Designing a nanobody against a ricin B lectin domain protein

The starting design is a 119-residue nanobody that rests all three CDR loops, and a little of its framework, against strands and loops of its target, a ricin B lectin domain-containing protein from Streptosporangiales. Every structure and outcome here is a computed prediction, untested in the laboratory.

Target sequence: MRTSSKTTAVVVTALTVLSLSPAASSQAVASSAGPGRAHVNGATGMCLAVGGGEVKAGKPVIQWPCIGSKAQRWIHRSDRRLVNVKTGLCLAIGRGEKKQGKVAIQWPCTDGGLAQEWVYDGMQRLRNRATGMCLAIGSGEKLKGKKAIQWPCKITSEQAWFRR

Starting binder: QVQLQESGGGLVQAGGSLRLSCAASGSISSFGLMGWYRQAPGKLRELVAAISSSDGTDYADSVKGRFTISRDNAKNTVYLQMNSLKAEDTAVYYCNAISPGYGTVLEYWGQGTQVTVSS

Here is the predicted structure of the unmutated complex.
Amino acid sequence: MRTSSKTTAVVVTALTVLSLSPAASSQAVASSAGPGRAHVNGATGMCLAVGGGEVKAGKPVIQWPCIGSKAQRWIHRSDRRLVNVKTGLCLAIGRGEKKQGKVAIQWPCTDGGLAQEWVYDGMQRLRNRATGMCLAIGSGEKLKGKKAIQWPCKITSEQAWFRR
Amino acid sequence: QVQLQESGGGLVQAGGSLRLSCAASGSISSFGLMGWYRQAPGKLRELVAAISSSDGTDYADSVKGRFTISRDNAKNTVYLQMNSLKAEDTAVYYCNAISPGYGTVLEYWGQGTQVTVSS
Repeated sequence: MRTSSKTTAVVVTALTVLSLSPAASSQAVASSAGPGRAHVNGATGMCLAVGGGEVKAGKPVIQWPCIGSKAQRWIHRSDRRLVNVKTGLCLAIGRGEKKQGKVAIQWPCTDGGLAQEWVYDGMQRLRNRATGMCLAIGSGEKLKGKKAIQWPCKITSEQAWFRR
Repeated sequence: QVQLQESGGGLVQAGGSLRLSCAASGSISSFGLMGWYRQAPGKLRELVAAISSSDGTDYADSVKGRFTISRDNAKNTVYLQMNSLKAEDTAVYYCNAISPGYGTVLEYWGQGTQVTVSS
């Protein structure tokens, strides 16, 4: 006689209900534990960067030749913020302003608010959730230090950003 | 060095269909973007359709609903299915591919294939 077969560990079967929690999606997020990634512009081959790795709120984000520095690496968090590895600041469109050509900046990361939320679409474009616009290097110009801007989303290589 | 070779162009009556193919001499899975451009006589080359490495697609407004871009990585080929063709679709169609590297961008073009739509 074995009462130890007490399928009260069948509480485990209640676990099947708990498995509704999308563990797979959580694990996908958790698996991104690396030191961040470069985001390489499709038109210019340059990396999204904070110049000099300067920890300064409001500093424009630029493109720069890819040199492997932490100032060119970004963590794309599960809350859709892009956090610079060197500075700890978030990529932002100031006040979520829907102005074409507005420069993207780094800013202290905030809880909530869509102006710091960025999503990749299927065309490798980074869309700002506050403005609906795409991160771009204007005219695909191969000028180091050129500021990244927001622009209406188009099928252009200057709005494509490839993670490395 | 990857080469792109277009095929499937030709003469077709308005309202007809054609399927263009762009065969690459190497793997296309590493390309970040591939697409089709077209150029009519006396006009600038214009983007028609694009497909990303993650199979996202987008189209010029003039062809939405009529053209479909797709790819087959096993065959290293990108396709453009063109339905409900119109005279204004007459052009040379070019395949394009972009392989952005670390600090560089490699861009490839095919030689073009003529599409002629007659009434």

Residues are numbered sequentially along each chain, not by an antibody scheme. In the binder's CDR1, L33 lies against target F162, while framework L47 meets target I155. In CDR2, S52 and S54 hydrogen-bond to the backbone of target G122, and D58 forms a salt bridge with target R125. In CDR3, P100 rests on target G42 and F162, Y102 on target C66 and R164, and V105 on target T44, while G103 pairs its backbone with that of target G45.

Is the swap Y102→E in the binder's CDR3 tolerated without loss of affinity? No, predicted affinity falls. The tyrosine lies against target C66 and R164, whereas the glutamate candidate cannot be placed reliably on the target. An acid might seem a natural partner for that arginine, but the broad ring probably offers more. The starting design stays.

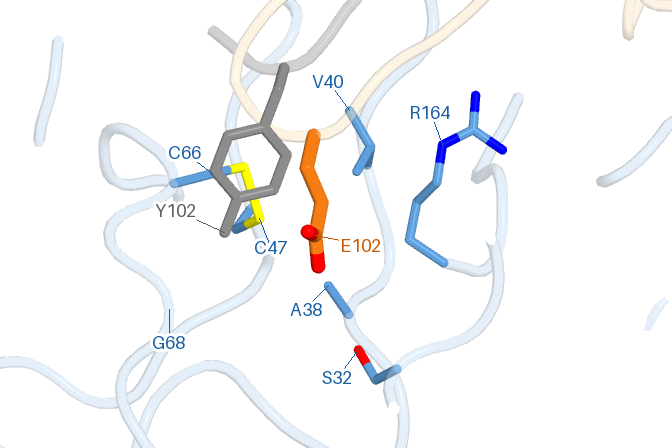
Y102→E near target C66, G68 and R164, with the old side chain in gray, the new one in orange and target residues in blue. Throughout, dashed lines are the polar contacts of just the one model drawn; the description keeps to bonds found in a majority of the models.

True or false: L33→W in CDR1 makes the nanobody a weaker binder? False, it is predicted to become a stronger one. Leucine reaches only target F162. With a shift in pose, tryptophan keeps that contact, spreads across target M123, T156, S157 and A160, and hydrogen-bonds to the M123 backbone. The indole seems to fill space that leucine leaves open, and it has an NH donor that leucine's side chain lacks. This candidate becomes the best design so far.

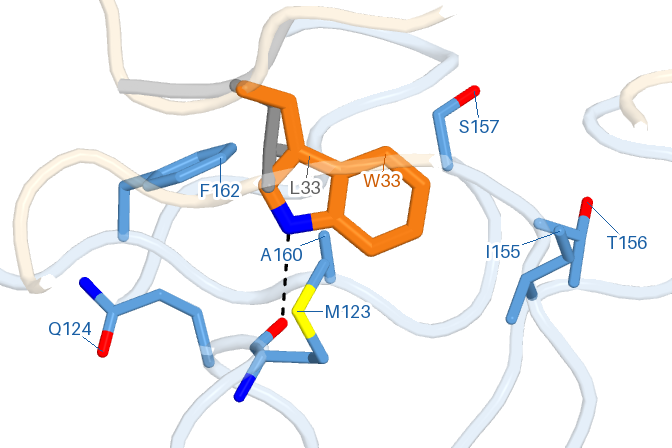
L33→W among target M123, T156, S157, A160 and F162, with the old binder laid onto the new pose.

With W33 in place, what does Y102→E do to binding? It greatly impairs predicted binding. In this pose the binder's tyrosine rests on target C66 and hydrogen-bonds to the backbone of target G68. With glutamate, no dependable pose emerges, so the tryptophan apparently cannot make up for the missing ring. Y102 is kept.

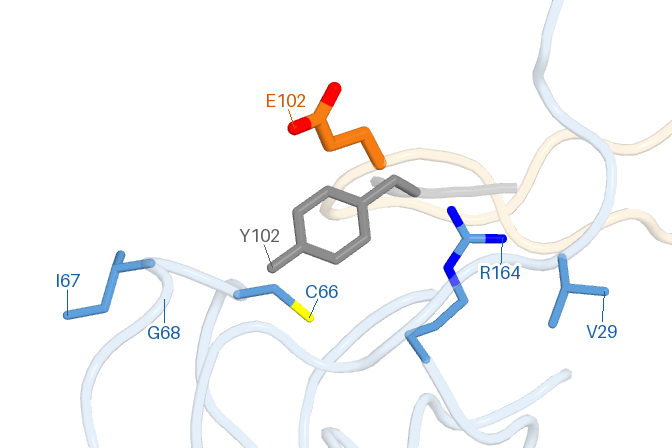
Y102→E beside target V29, C66, G68 and R164.

Can a candidate with S54→R in CDR2 out-bind the best design so far? Yes, it is predicted to. The serine now only grazes target G122, while arginine reaches target Q124, although binder D58 loses its contact with target I155. The new positive charge sits close to target R163, so the benefit likely comes from the long side chain's packing, in spite of some repulsion. R54 is carried forward.

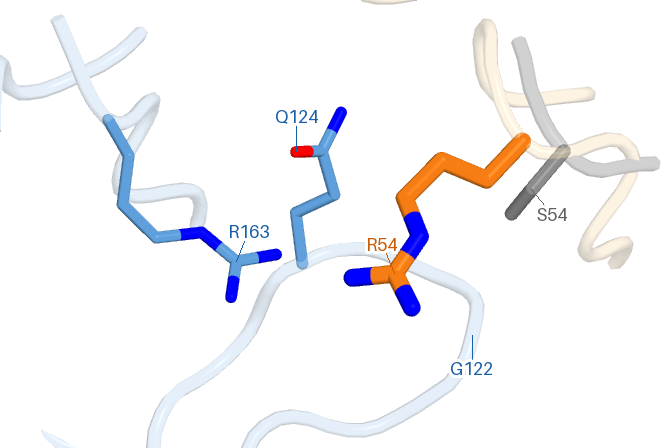
S54→R with target G122, Q124 and R163.

Might W33→L be expected to make this design bind more poorly? Yes, much poorer binding is expected. Leucine retains target S157 and F162 but gives up target M123, I155, T156 and A160, along with the backbone hydrogen bond. Binder A50 and I98 also lose their contacts, though D58 regains target I155. This suggests that tryptophan helps seat its neighbours as well as itself, and W33 stays.

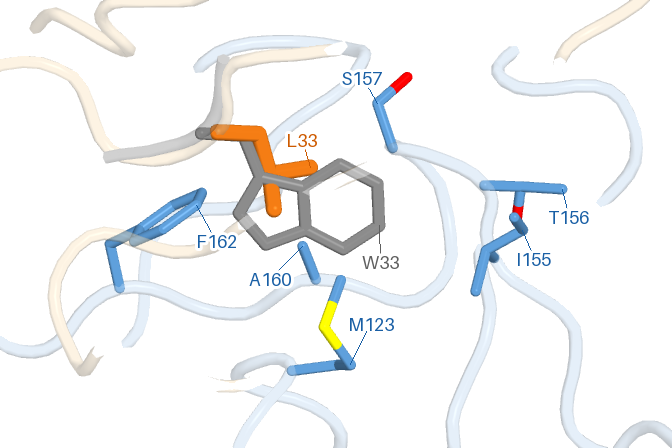
W33→L among target M123, I155, T156, S157, A160 and F162.

After V105→R in CDR3, does binding go down? Yes, predicted binding goes down. Valine sits against target G45, while arginine finds no lasting partner. Target I155 also trades its contact with binder A50 for one with D58. A long, charged side chain seems less suited than a compact nonpolar one to lying against a glycine. The swap is dropped.

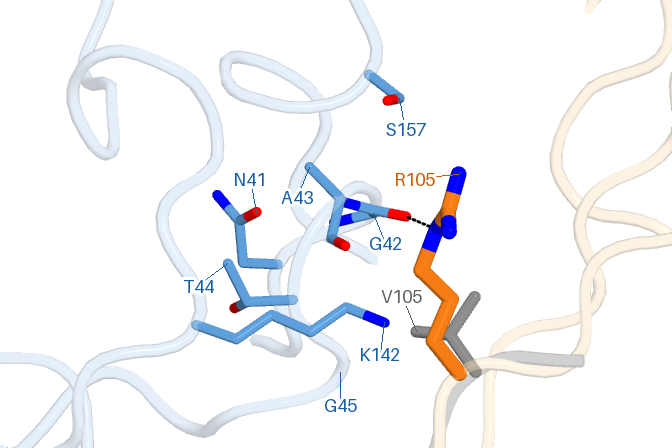
V105→R beside the target stretch from N41 to G45.

Is V105→A tolerated without loss of affinity? No, the predicted loss is large. Alanine only skims target G42 through G45. The same trade occurs at target I155, and this time binder I98 also leaves target G42 and F162. Since both a longer and a shorter side chain fare worse, valine's branched shape probably supports this part of the loop. V105 remains.

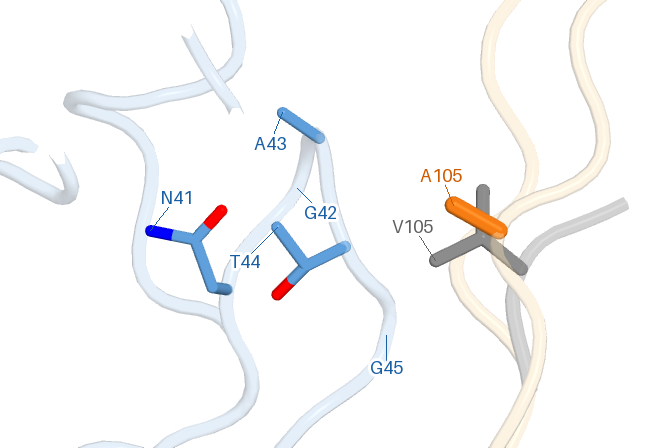
V105→A with target G42, A43, T44 and G45.

True or false: D58→N in CDR2 weakens binding? True, and by a wide margin in the prediction. Aspartate lies against target M123 and forms the salt bridge with target R125, while the asparagine candidate has no trustworthy placement. The two side chains are nearly the same size, which points to the negative charge as the feature that matters. D58 is retained.

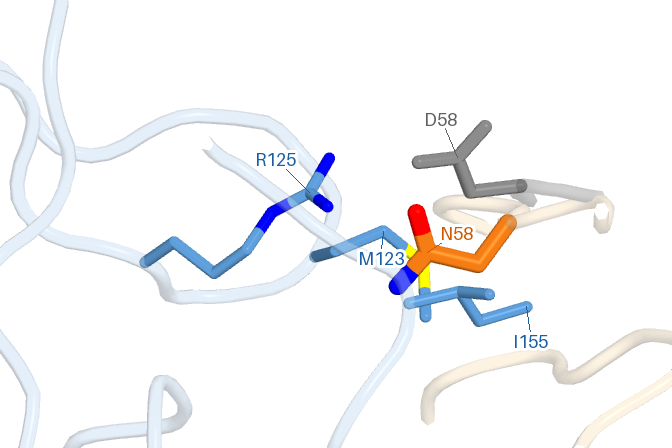
D58→N near target M123, R125 and I155, with the variant laid onto the earlier design's pose.

What do S53→R in CDR2 and P100→L in CDR3 together do to binding? They severely impair modelled binding. Beforehand, binder S53 hydrogen-bonds to target Q124, and P100 rests on target F162 with its backbone bonded to target R164. Afterwards the pose is too uncertain to read. Arginine may crowd the serine's site, or leucine may loosen a loop that proline holds rigid, but the effects cannot be separated. Neither swap is kept.

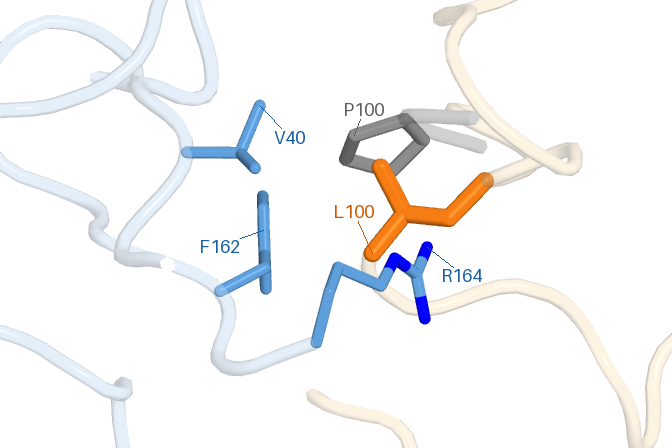
P100→L near target V40, F162 and R164, with the variant laid onto the earlier design's pose.

Can a candidate with D58→Y and Y59→M in CDR2 out-bind the best design so far? No, it is predicted to fall far short. Binder Y59 only brushes target I155, whereas D58 supplies the salt bridge to target R125, and the double swap yields no reliable pose. Losing that charge would fit the asparagine result, although the methionine may contribute too. Both swaps are discarded.

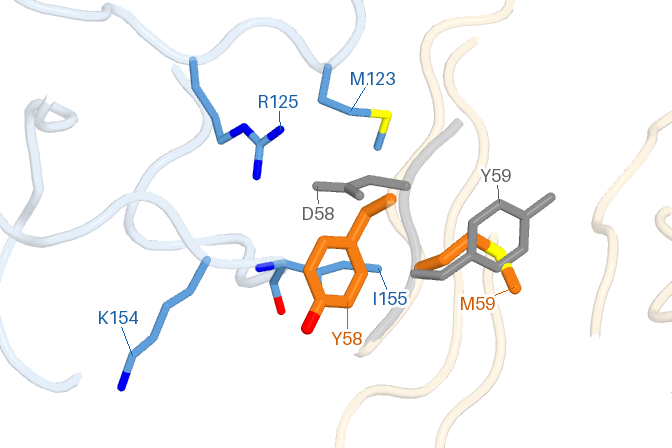
D58→Y and Y59→M near target M123, R125, K154 and I155, with the variant laid onto the earlier design's pose.

Might T57→Y in CDR2 together with G103→Y in CDR3 be expected to give poorer binding? No, the model says this candidate should bind better. Binder position 57 hardly reaches target M123 with either residue. At 103, a glycine that now just grazes target G45 and C66 gives way to a ring resting on C66. The pose shifts, and the backbone of binder G32 gains a hydrogen bond to target Q124, while I98 leaves target G42 and Y102 leaves target C66. Position 103 shows the clearer change, but this pair alone cannot assign credit. Both swaps go forward.

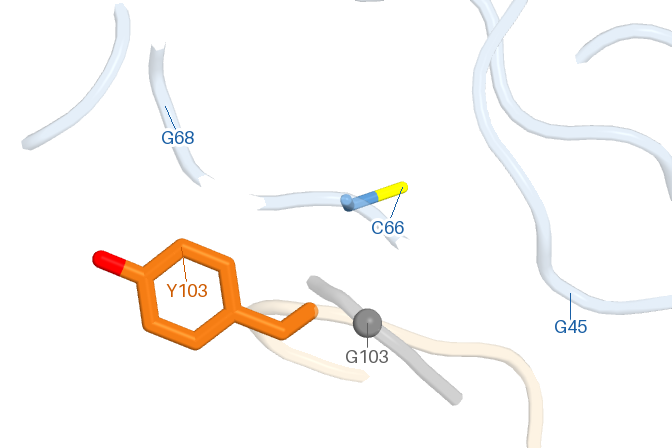
G103→Y with target G45, C66 and G68.

Does binding drop after S52→F in CDR2? Yes, computed binding drops steeply. The small serine hydrogen-bonds to target Q124 and the backbone of target G122. Phenylalanine touches target M123, Q124 and F162, but its ring can make neither bond, and binder G32, S53 and R54 all lose their hold on Q124. The added bulk appears to disrupt a close polar network. S52 stays.

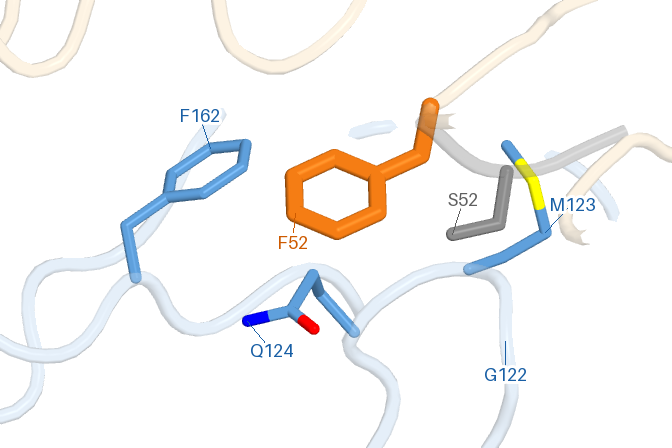
S52→F among target G122, M123, Q124 and F162.

Is G32→D in CDR1 tolerated without loss of affinity? No, predicted affinity falls sharply. Aspartate meets target F162, but the glycine's backbone bond to target Q124 disappears and the pose moves. Binder W33 loses its hydrogen bond to target M123, and S53 and R54 part from target Q124. Having no side chain here probably lets the loop approach closely, and an aromatic surface offers little to a carboxylate. G32 is kept.

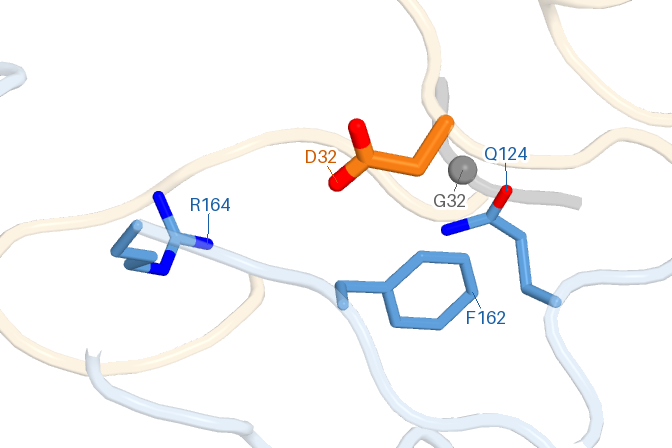
G32→D beside target Q124, F162 and R164.

True or false: Y57→M with Y59→I in CDR2 makes a weaker binder? True, it is predicted to be far weaker. The tyrosines only brush target M123 and I155 respectively, yet without them the model settles on no convincing pose. The contacts do not explain so large an effect. Neither swap is adopted.

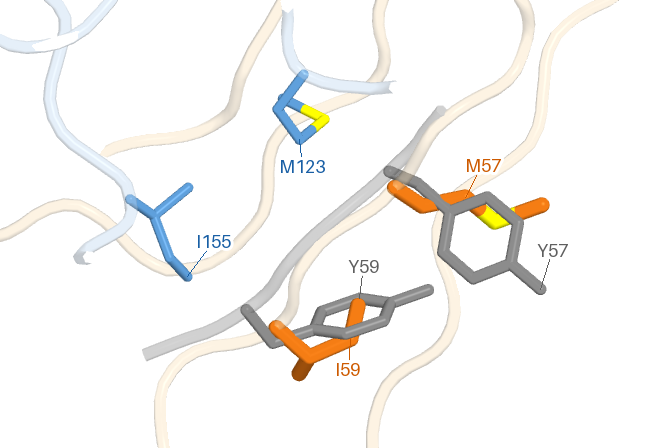
Y57→M and Y59→I near target M123 and I155.

What does G101→V in CDR3 do to binding? It enhances predicted binding. The glycine's backbone hydrogen-bonds to target R164, which valine only grazes. As the pose shifts, however, binder T104 gains a hydrogen bond to the backbone of target G45, and V105 settles onto target G42. Valine restricts a backbone much more than glycine does, so it may favor a loop shape that serves its neighbours. V101 joins the best design so far.

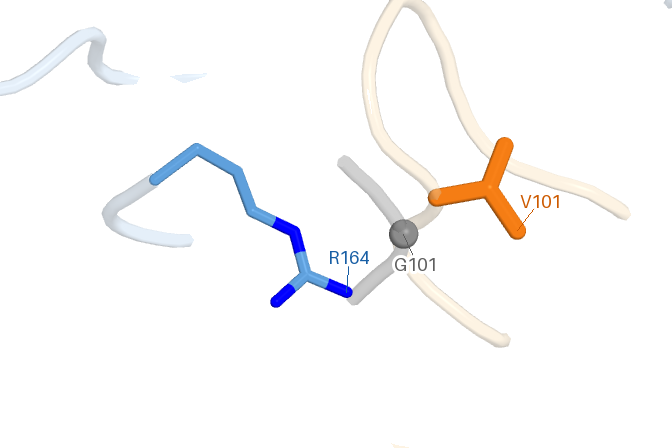
G101→V next to target R164.

Can a candidate with T104→G in CDR3 out-bind that design? No, the prediction is roughly a tie. Threonine's hydrogen bond to target G45 goes, glycine merely skims target V40 and G45, and binder V105 slips off target G42 in a shifted pose. These contacts may be dispensable, or the shift may compensate, so they may not be the whole reason for the previous gain. T104 is retained.

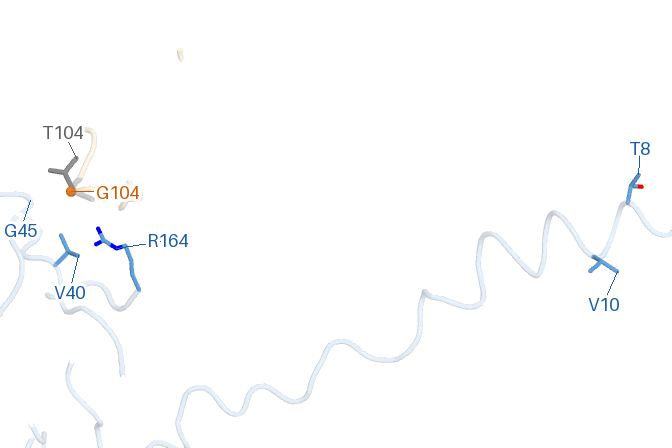
T104→G near target V40, G45 and R164.

Might Y57→T in CDR2 together with E107→K in CDR3 be expected to give poorer binding? No, better binding is expected. Binder position 57 returns to its original threonine and still hardly reaches target M123. At 107, glutamate has no stable partner, while lysine lies against target A43 and hydrogen-bonds to its backbone. Lysine can donate to a backbone carbonyl where glutamate cannot, a plausible source of the gain, though neither swap is tested alone. Both are kept.

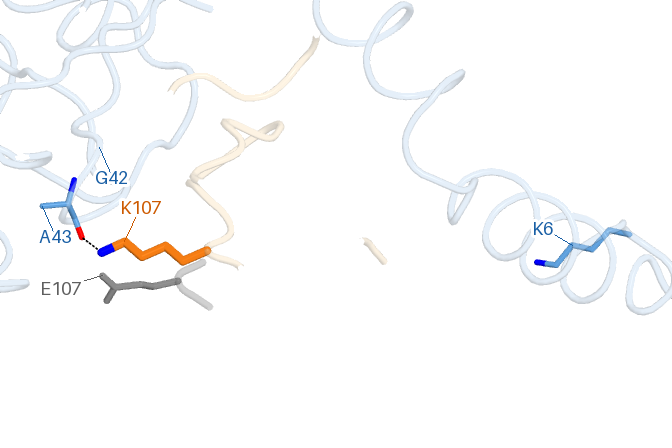
E107→K with target K6, G42 and A43.

This last candidate is the best overall and is predicted to bind far better than the start, with a confidently modelled interface. It carries L33→W, S54→R, G101→V, G103→Y and E107→K.

Final binder: QVQLQESGGGLVQAGGSLRLSCAASGSISSFGWMGWYRQAPGKLRELVAAISSRDGTDYADSVKGRFTISRDNAKNTVYLQMNSLKAEDTAVYYCNAISPVYYTVLKYWGQGTQVTVSS

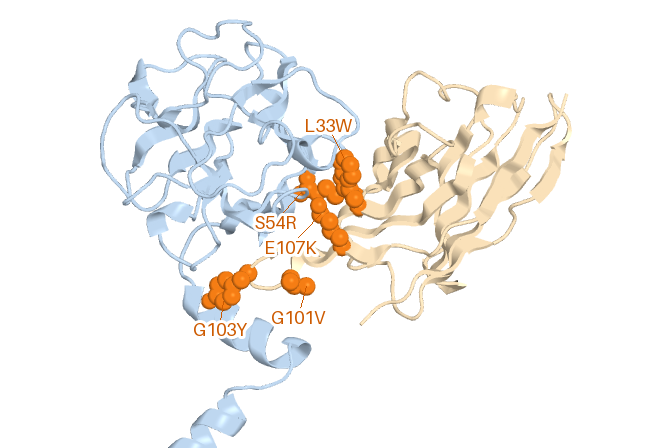
The whole final complex, with the target in pale blue, the binder in pale orange and side chains that differ from the start as orange spheres.

For this target, the predictions favor a large aromatic residue at binder position 33, where tryptophan spans the surface between target M123 and F162, and a negative charge at 58, facing target R125. Around target G122 and Q124 they favor small hydrogen-bonding residues, with glycine at binder 32 and serine at 52, while 54 has room for a long arginine. In CDR3 they favor tyrosine at 102, valine at 101, probably for loop shape, and a compact nonpolar valine at 105 against target G42 and G45. Binder Y103 and K107 belong to the favored design, though each arrives with a second swap, and the side chain at 104 seems to matter little.

The changes to avoid in the binder, by these predictions, are shrinking 33, neutralizing 58, adding a bulky ring at 52, putting an acid at 32 or 102, and making 105 either tiny or long and charged. Replacing S53 and P100 together also fares badly, as do both paired swaps that remove Y59, so even a residue with little direct contact should not be assumed free to change.